# A helical minibinder against GreA

The starting design is a helical minibinder of 68 residues, and the modelling finds no definite way for it to sit on its target, the bacterial transcription elongation factor GreA.

Target sequence: MTPRRPISPEGLRKLQEEMDRLIRTERPAVIKEIEIALGHGDLSENAEYTYAKEKQALIETRIRDLQERLAACEVIDLNNRPKSDRIVFGCSVKIEDVDNGDQKIFTLLGQDEADISKGIISIDSPIGKALIGKEVNDVVEVKTPGGLKEYEVLEVS

Starting binder: DEEELKKLAKQLDHIMKNPAKYSISQVRSLIKFAKDVAKNAKNPKEILVAKRMIEYLKLLLRIKEDGQ

Folding the sequences together gives this model.
Amino acid sequence: MTPRRPISPEGLRKLQEEMDRLIRTERPAVIKEIEIALGHGDLSENAEYTYAKEKQALIETRIRDLQERLAACEVIDLNNRPKSDRIVFGCSVKIEDVDNGDQKIFTLLGQDEADISKGIISIDSPIGKALIGKEVNDVVEVKTPGGLKEYEVLEVS
Amino acid sequence: DEEELKKLAKQLDHIMKNPAKYSISQVRSLIKFAKDVAKNAKNPKEILVAKRMIEYLKLLLRIKEDGQ
């Protein structure tokens, strides 16, 4: 039984594009690299062949993983979501660390599209789970390796 | 025969043969290291190995981050 795995339409498109690139570009290219390495008769051929074979193995692993993720994904339509004061999938939230006043903005999306460097967190992450269903002025607790952290919700958009 | 090229090639070979022994943090650090080598090295073969290292490690990082 495949568990529910929400994703935005943009996130789905990105996964599909990655898989397409791997299948249509990277896989054929590495096959050519292997063929070229086999065609050379010098000592450097073995290093090139070994690299190409290990790269091929990673590409095939990634393709299989993406196929499994794509089969499990459930697309959430963000354009027609009901108006709500509560944090739901697709919201951007501004929060404040209660202890030091640091403010952060996160967008809550699916686990397959999470990217901390872009401020995208998974709704299944500890902080994502704590924020779902909350409103402005709510305080949430998140357990971290350093202990409990408290955040106040400042804005929801 | 360049000693720096041999070290880099040996490092890439070890990574490829032992991908499970490297943490996500170590992979990220190695990507930064390999990018610096690719930018600053003067030997074309060393640049090539560094670029292969970056390419391989980025694929490995994607697999590790996705919970494989």

Nothing here comes from measurement; every structure and every effect on binding is predicted. Each candidate is made from the working design, the best so far, and replaces it only by improving on it.

## The third helix and its neighbours

The first candidate is Y56K+R62Q, at third-helix positions with no assignable contacts. Under these mutations, predicted affinity for the target goes down. The binder still has no settled placement, so the structure offers no explanation.

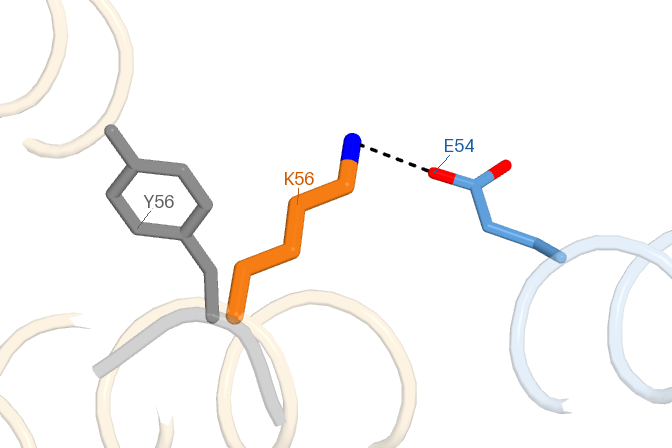
Y56K near target Glu54, with the old binder laid onto the new pose, the old side chain gray, the new one orange and the target residue blue. Throughout, dashed lines are the polar contacts of just the one model drawn; the description keeps to bonds found in a majority of the models.

R52K+L59F+D66S changes the third helix and the tail beyond it, again with no known contacts to lose. The set appears beneficial to predicted binding and becomes the working design. The binder now has a defined seat: Lys52 rests on target Glu48 and Tyr51, Phe59 lies against target Glu26, Lys55, Leu58 and Ile59, and Ser66 hydrogen-bonds to target Glu18. Removing an aspartate near that glutamate may relieve repulsion, though no single mutation can take the credit.

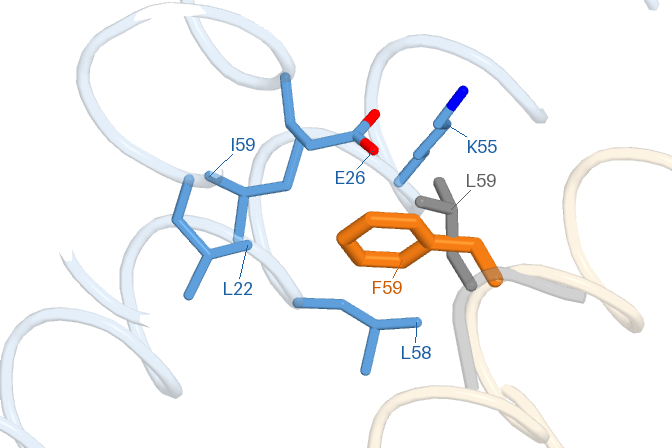
L59F among target Leu22, Glu26, Lys55, Leu58 and Ile59, with the old binder laid onto the new pose.

A9G+P19G+F59H replaces that phenylalanine, along with Ala9, which has no steady partner, and Pro19, a loop residue resting on target Leu58. This makes for a far worse predicted binder, with no reliable placement. Histidine probably suits the greasy patch poorly, and the glycines may loosen the fold.

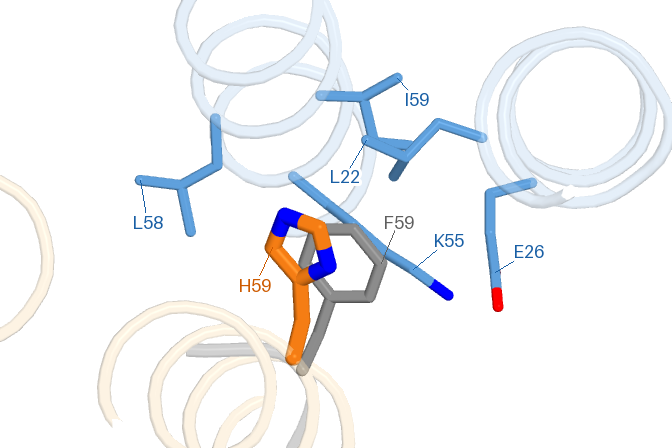
F59H overlaid on the earlier pose, with target Leu22, Glu26, Lys55, Leu58 and Ile59.

V49L+K52I+E55M alters Val49, which touches target Ala47, Lys52, on target Glu48 and Tyr51, and Glu55, close to the like charge of target Glu33. The computed effect on binding is strongly unfavorable, and the docking becomes uncertain. Any relief of repulsion may be outweighed by crowding at position 49 or by losing a lysine beside an acidic surface.

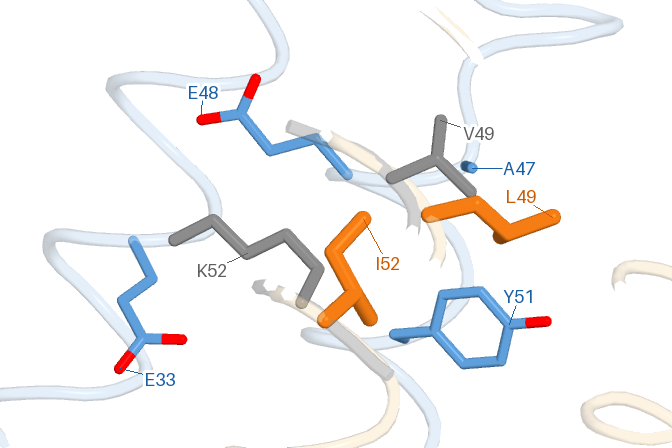
K52I+V49L overlaid on the earlier pose, with target Glu33, Ala47, Glu48 and Tyr51.

## Where the helix meets the tail

E55P+S66Y+G67Q changes the same Glu55, along with Ser66, bonded to target Glu18, and Gly67, which grazes target Arg62. Predicted affinity goes down sharply, leaving no trustworthy contacts. Proline within a helix is a natural suspect, but the bulkier tail could also contribute.

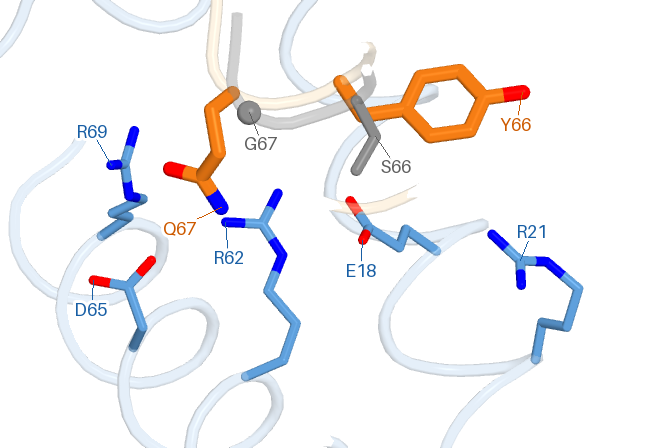
S66Y+G67Q overlaid on the earlier pose, with target Glu18, Arg21, Arg62, Asp65 and Arg69.

Y56F+S66I removes the hydroxyls of Ser66 and of Tyr56, which lies across target Glu54, Lys55 and Leu58. The pair appears highly detrimental to modelled binding, and the binder loses its defined seat. Polar groups may be needed among these charged neighbours, at either position or both.

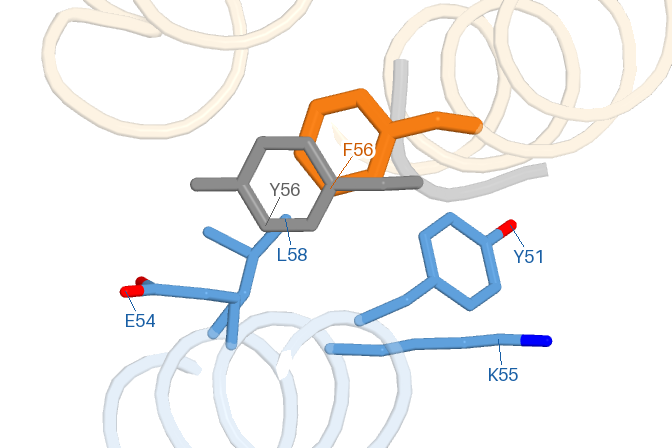
Y56F beside target Tyr51, Glu54, Lys55 and Leu58.

## The first helix and the central patch

A9R lengthens a first-helix residue that makes no consistent contact. Against the target, it makes for a better predicted binder and is kept. Arg9 only brushes target Tyr51, which hardly explains the gain, although a positive charge may suit this acidic region.

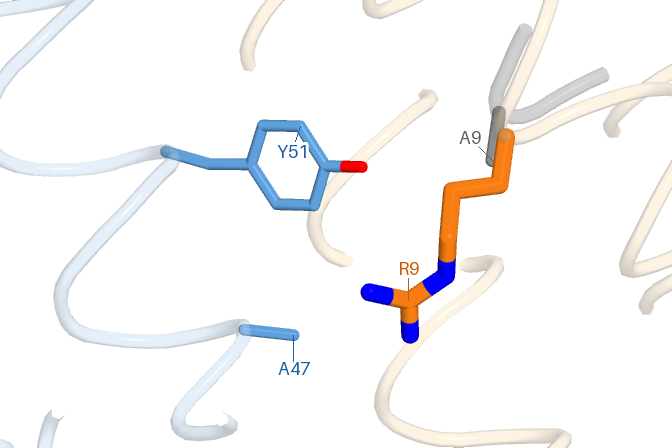
A9R near target Ala47 and Tyr51.

M16I+Y56H+F59H changes Met16, which rests on target Tyr51 and Glu54, and the binder's aromatic pair over target Lys55 and Leu58. Its predicted effect is very unfavorable, with no dependable docking. Both candidates carrying His59 fare badly, consistent with a need for hydrophobic packing there, though neither isolates it.

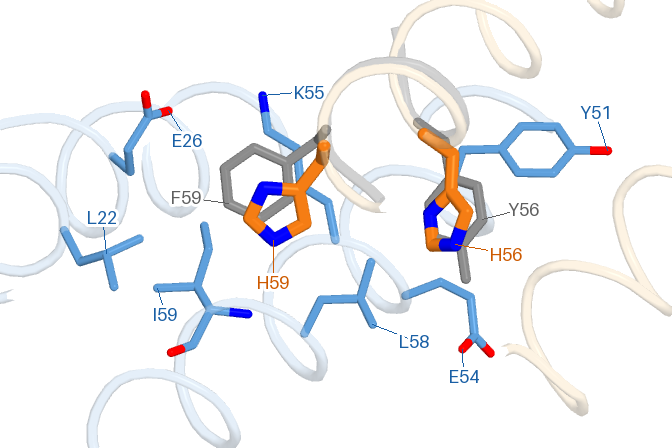
F59H+Y56H overlaid on the earlier pose, with target Tyr51, Glu54, Lys55, Leu58 and Ile59.

F59L+I63F+S66T involves Phe59, on target Leu22, Glu26, Lys55, Leu58 and Ile59; Ile63, on target Leu58 and Arg62; and Ser66, now hydrogen-bonded to target Glu18 and Arg62. Under these mutations, predicted affinity goes up substantially, and all are carried forward.

Leu59 retains target Lys55, Leu58 and Ile59, while Phe63 covers target Leu22, Leu58, Ile59 and Arg62. Thr66 hydrogen-bonds to that arginine, including through the backbone, and binder Glu55 gains a salt bridge to target Lys55. The ring has effectively moved one helical turn along, where it may fit better, but its share cannot be separated from the threonine's.

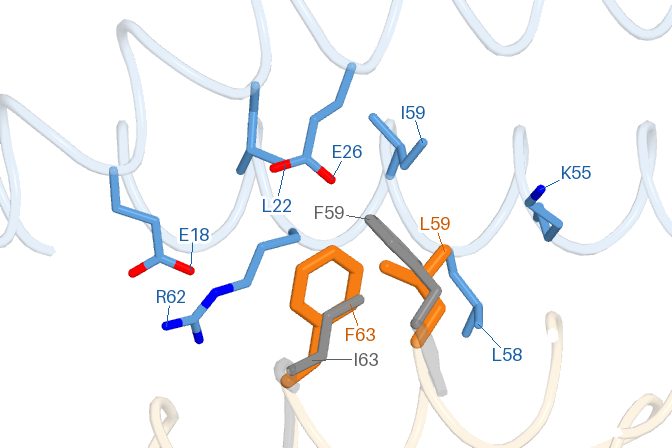
F59L+I63F with target Leu22, Glu26, Lys55, Leu58, Ile59 and Arg62.

L60V shortens a third-helix residue packed against target Leu58. It appears detrimental to predicted binding. Valine scarcely reaches that leucine, and binder Pro19 loses its contact with it too, suggesting that side-chain length helps keep it enclosed.

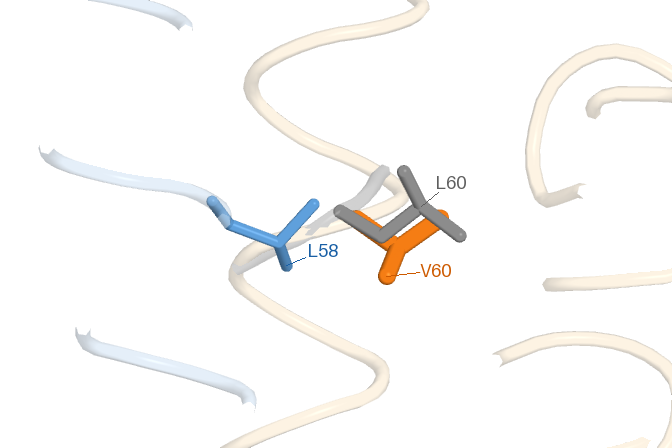
L60V beside target Leu58.

L59E+G67S replaces Leu59, on target Lys55, Leu58 and Ile59, and Gly67, which has a backbone hydrogen bond to target Arg69. The pair makes for a much worse predicted binder with no clear placement. Burying a carboxylate against hydrophobic side chains is the likelier cost, though the serine is not tested alone.

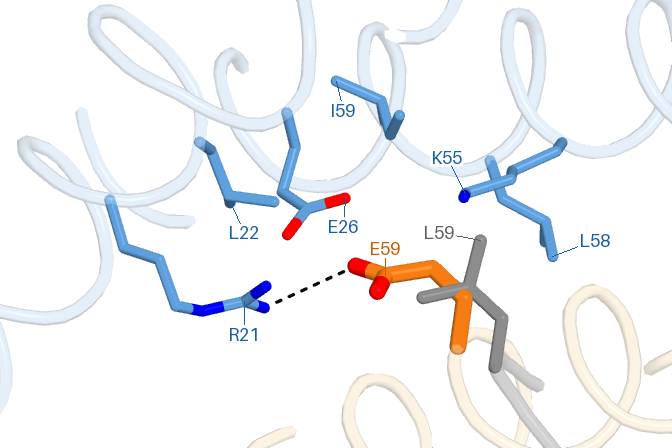
L59E among target Leu22, Glu26, Lys55, Leu58 and Ile59.

## The two ends of the interface

R9Y removes an arginine that, in the current working design, forms a salt bridge with target Glu45. The computed effect on binding is strongly unfavorable. Tyr9 finds no lasting partner, which suggests that arginine's advantage over alanine comes from charge more than size.

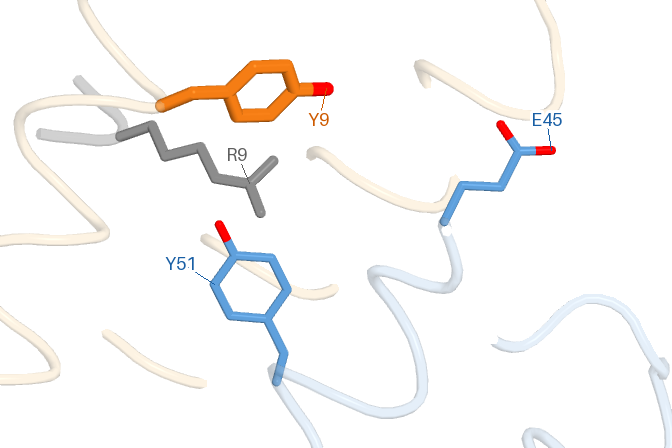
R9Y near target Glu45 and Tyr51.

L48F+G67F changes Leu48, against target Glu48, and Gly67, with its backbone bond to target Arg69. Under this pair, predicted affinity goes up, and both join the working design. Phe48 keeps the same partner, while Phe67 preserves the backbone bond and adds packing against target Lys14, Leu15 and Glu18. Binder Phe63 gains a backbone hydrogen bond to target Arg62, and binder Lys52 leaves target Glu48. The newly covered surface at the tail is a plausible source of the gain.

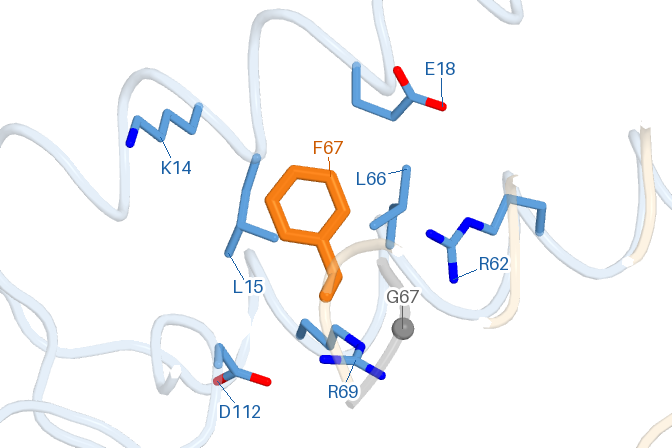
G67F with target Lys14, Leu15, Glu18, Leu66 and Arg69.

F48L+L60W reverts the residue on target Glu48 and enlarges Leu60, on target Leu58. It appears essentially inconsequential for predicted binding and is not kept. Both positions retain their partners. Binder Lys52, Glu65 and Thr66 gain polar contacts with target Glu33, Arg69 and Asp65, respectively, while the binder loses Pro19's packing, Phe63's backbone bond and the bridge from its Arg62 to target Glu18. Either both mutations are tolerated or their effects cancel.

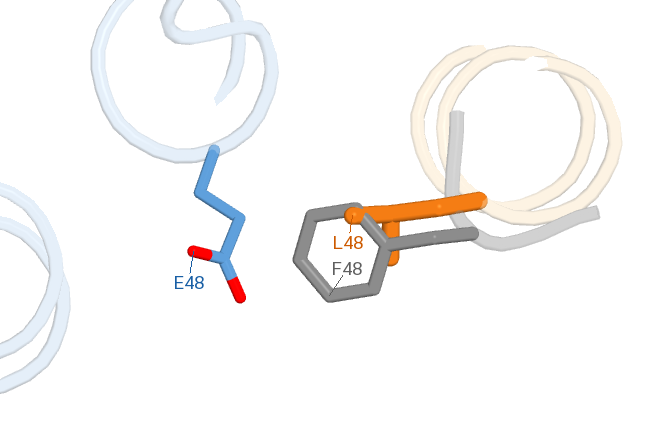
F48L beside target Glu48.

## The aromatic contacts and their charged rim

K52E+R62F+F63Q replaces Lys52, on target Tyr51; the binder's Arg62, salt-bridged to target Glu18 and Glu26; and Phe63, on the central hydrophobic patch. This makes for a far worse predicted binder that no longer docks convincingly. Losing charge pairing and nonpolar packing together probably accounts for it.

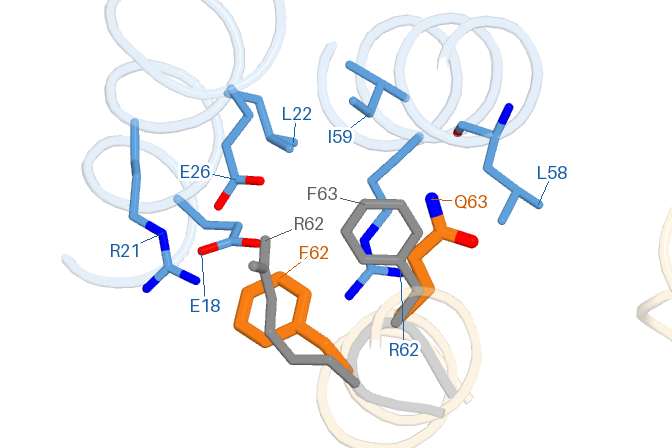
F63Q+R62F overlaid on the earlier pose, with target Glu18, Leu22, Glu26, Leu58, Ile59 and Arg62.

F48W+E55R+F67L alters Phe48, on target Glu48; Glu55, paired with target Lys55; and Phe67, on target Lys14, Leu15 and Glu18. The predicted effect is heavily unfavorable, and the placement is unresolved. Arginine may repel the lysine that glutamate attracted, although either change of shape could matter too.

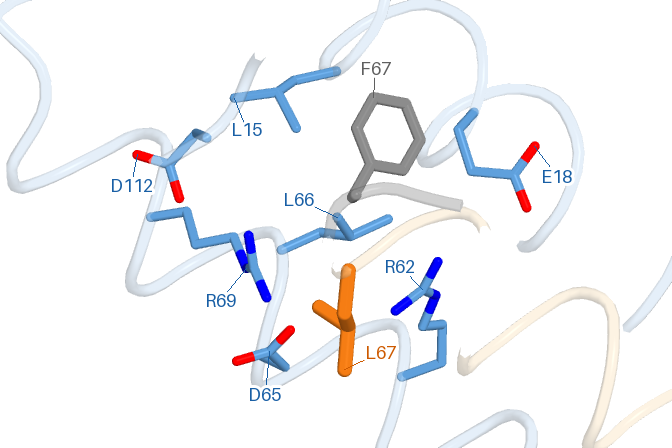
F67L overlaid on the earlier pose, with target Leu15, Glu18, Leu66 and Arg69.

K52S+F63Y+F67D changes Lys52, on target Tyr51, and the rings over target Leu22 and Leu15. Under these mutations, expected affinity drops steeply. Ser52 and Tyr63 keep their packing partners, Tyr63 adds a hydrogen bond to target Glu26, and Asp67 bridges to target Arg62 and Arg69. However, Asp67 sits near target Asp65 and gives up the ring's packing, binder Thr66 loses its hydrogen bonds, and binder Arg62 loses target Glu18. The new polar contacts apparently cannot repay those losses.

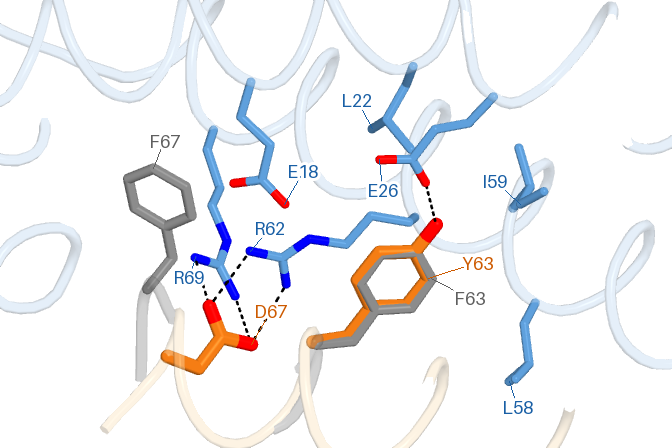
F63Y+F67D with target Glu18, Leu22, Glu26, Leu58, Arg62 and Arg69.

K52E+L59K reverses the charge beside target Tyr51 and replaces the leucine on target Lys55, Leu58 and Ile59. It appears severely detrimental to predicted binding, with no well-defined complex. Lys59 would bring charge onto the hydrophobic patch, and Glu52 would face an acidic neighbourhood; either could be responsible.

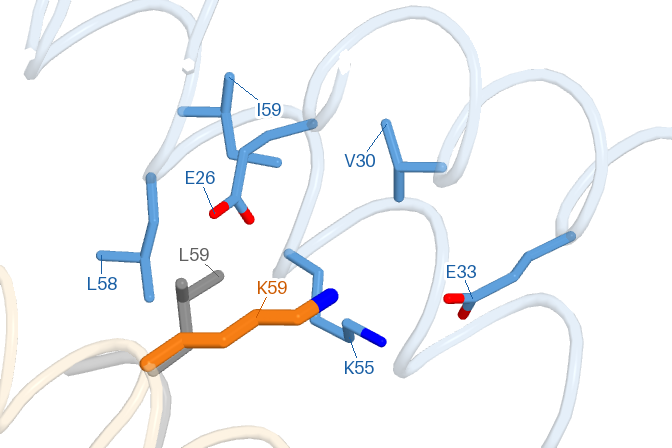
L59K overlaid on the earlier pose, with target Glu26, Glu33, Lys55, Leu58 and Ile59.

L12A trims a first-helix leucine resting on target Tyr51. It makes for a practically unchanged binder in the prediction, so Leu12 stays. Ala12 only skims the ring, but binder Tyr56 now packs against it, perhaps compensating.

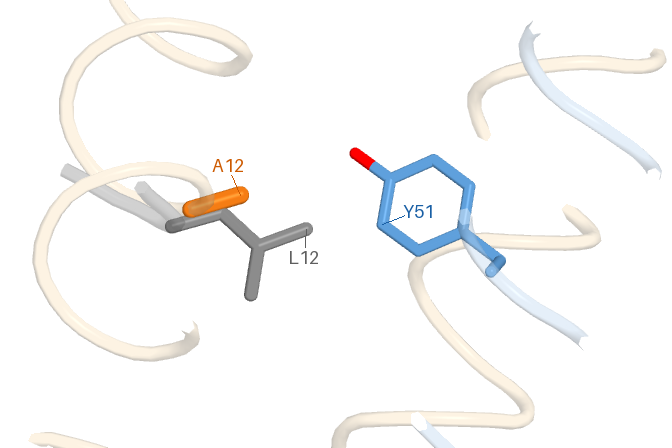
L12A beside target Tyr51.

## The interface as a whole

The best design overall is the one reached with L48F+G67F. Relative to the start it carries A9R+L48F+R52K+I63F+D66T+G67F, has a confidently modelled interface and is predicted to bind far better.

Final binder: DEEELKKLRKQLDHIMKNPAKYSISQVRSLIKFAKDVAKNAKNPKEIFVAKKMIEYLKLLLRFKETFQ

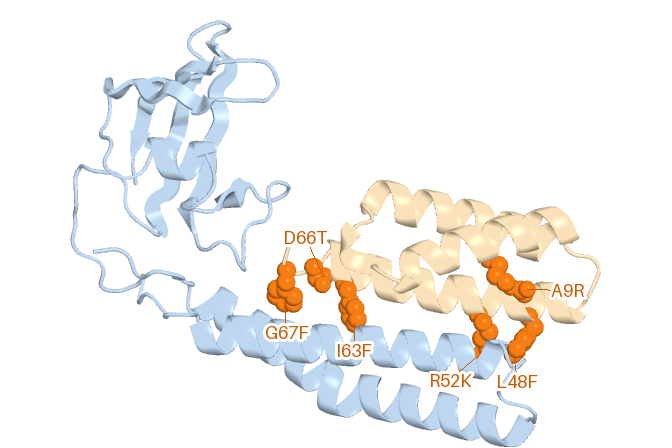
The final complex, with the target pale blue, the binder pale orange and side chains that differ from the start as orange spheres.

The predictions favor a hydrophobic stripe over target Leu22, Leu58 and Ile59, built from binder Tyr56, Leu59, Leu60 and Phe63, with Pro19 alongside. In the tail, they favor a small hydrogen-bonding residue at 66 for target Arg62 and a phenylalanine at 67 reaching target Leu15. At the other end, binder Met16, Lys52 and Met53 surround target Tyr51, while position 12 tolerates a smaller side chain.

Around that stripe, they favor complementary charges: binder Arg62 for target Glu18 and Glu26, binder Glu55 for target Lys55, and binder Arg9 near target Glu45, although that bridge is not a steady feature of the final model. Single mutations argue against valine at 60 and tyrosine at 9. Combined mutations argue, less specifically, against polar or charged residues at 59, bulky ones at 66, proline within the third helix, and trading the phenylalanines at 63 and 67 for polar contacts.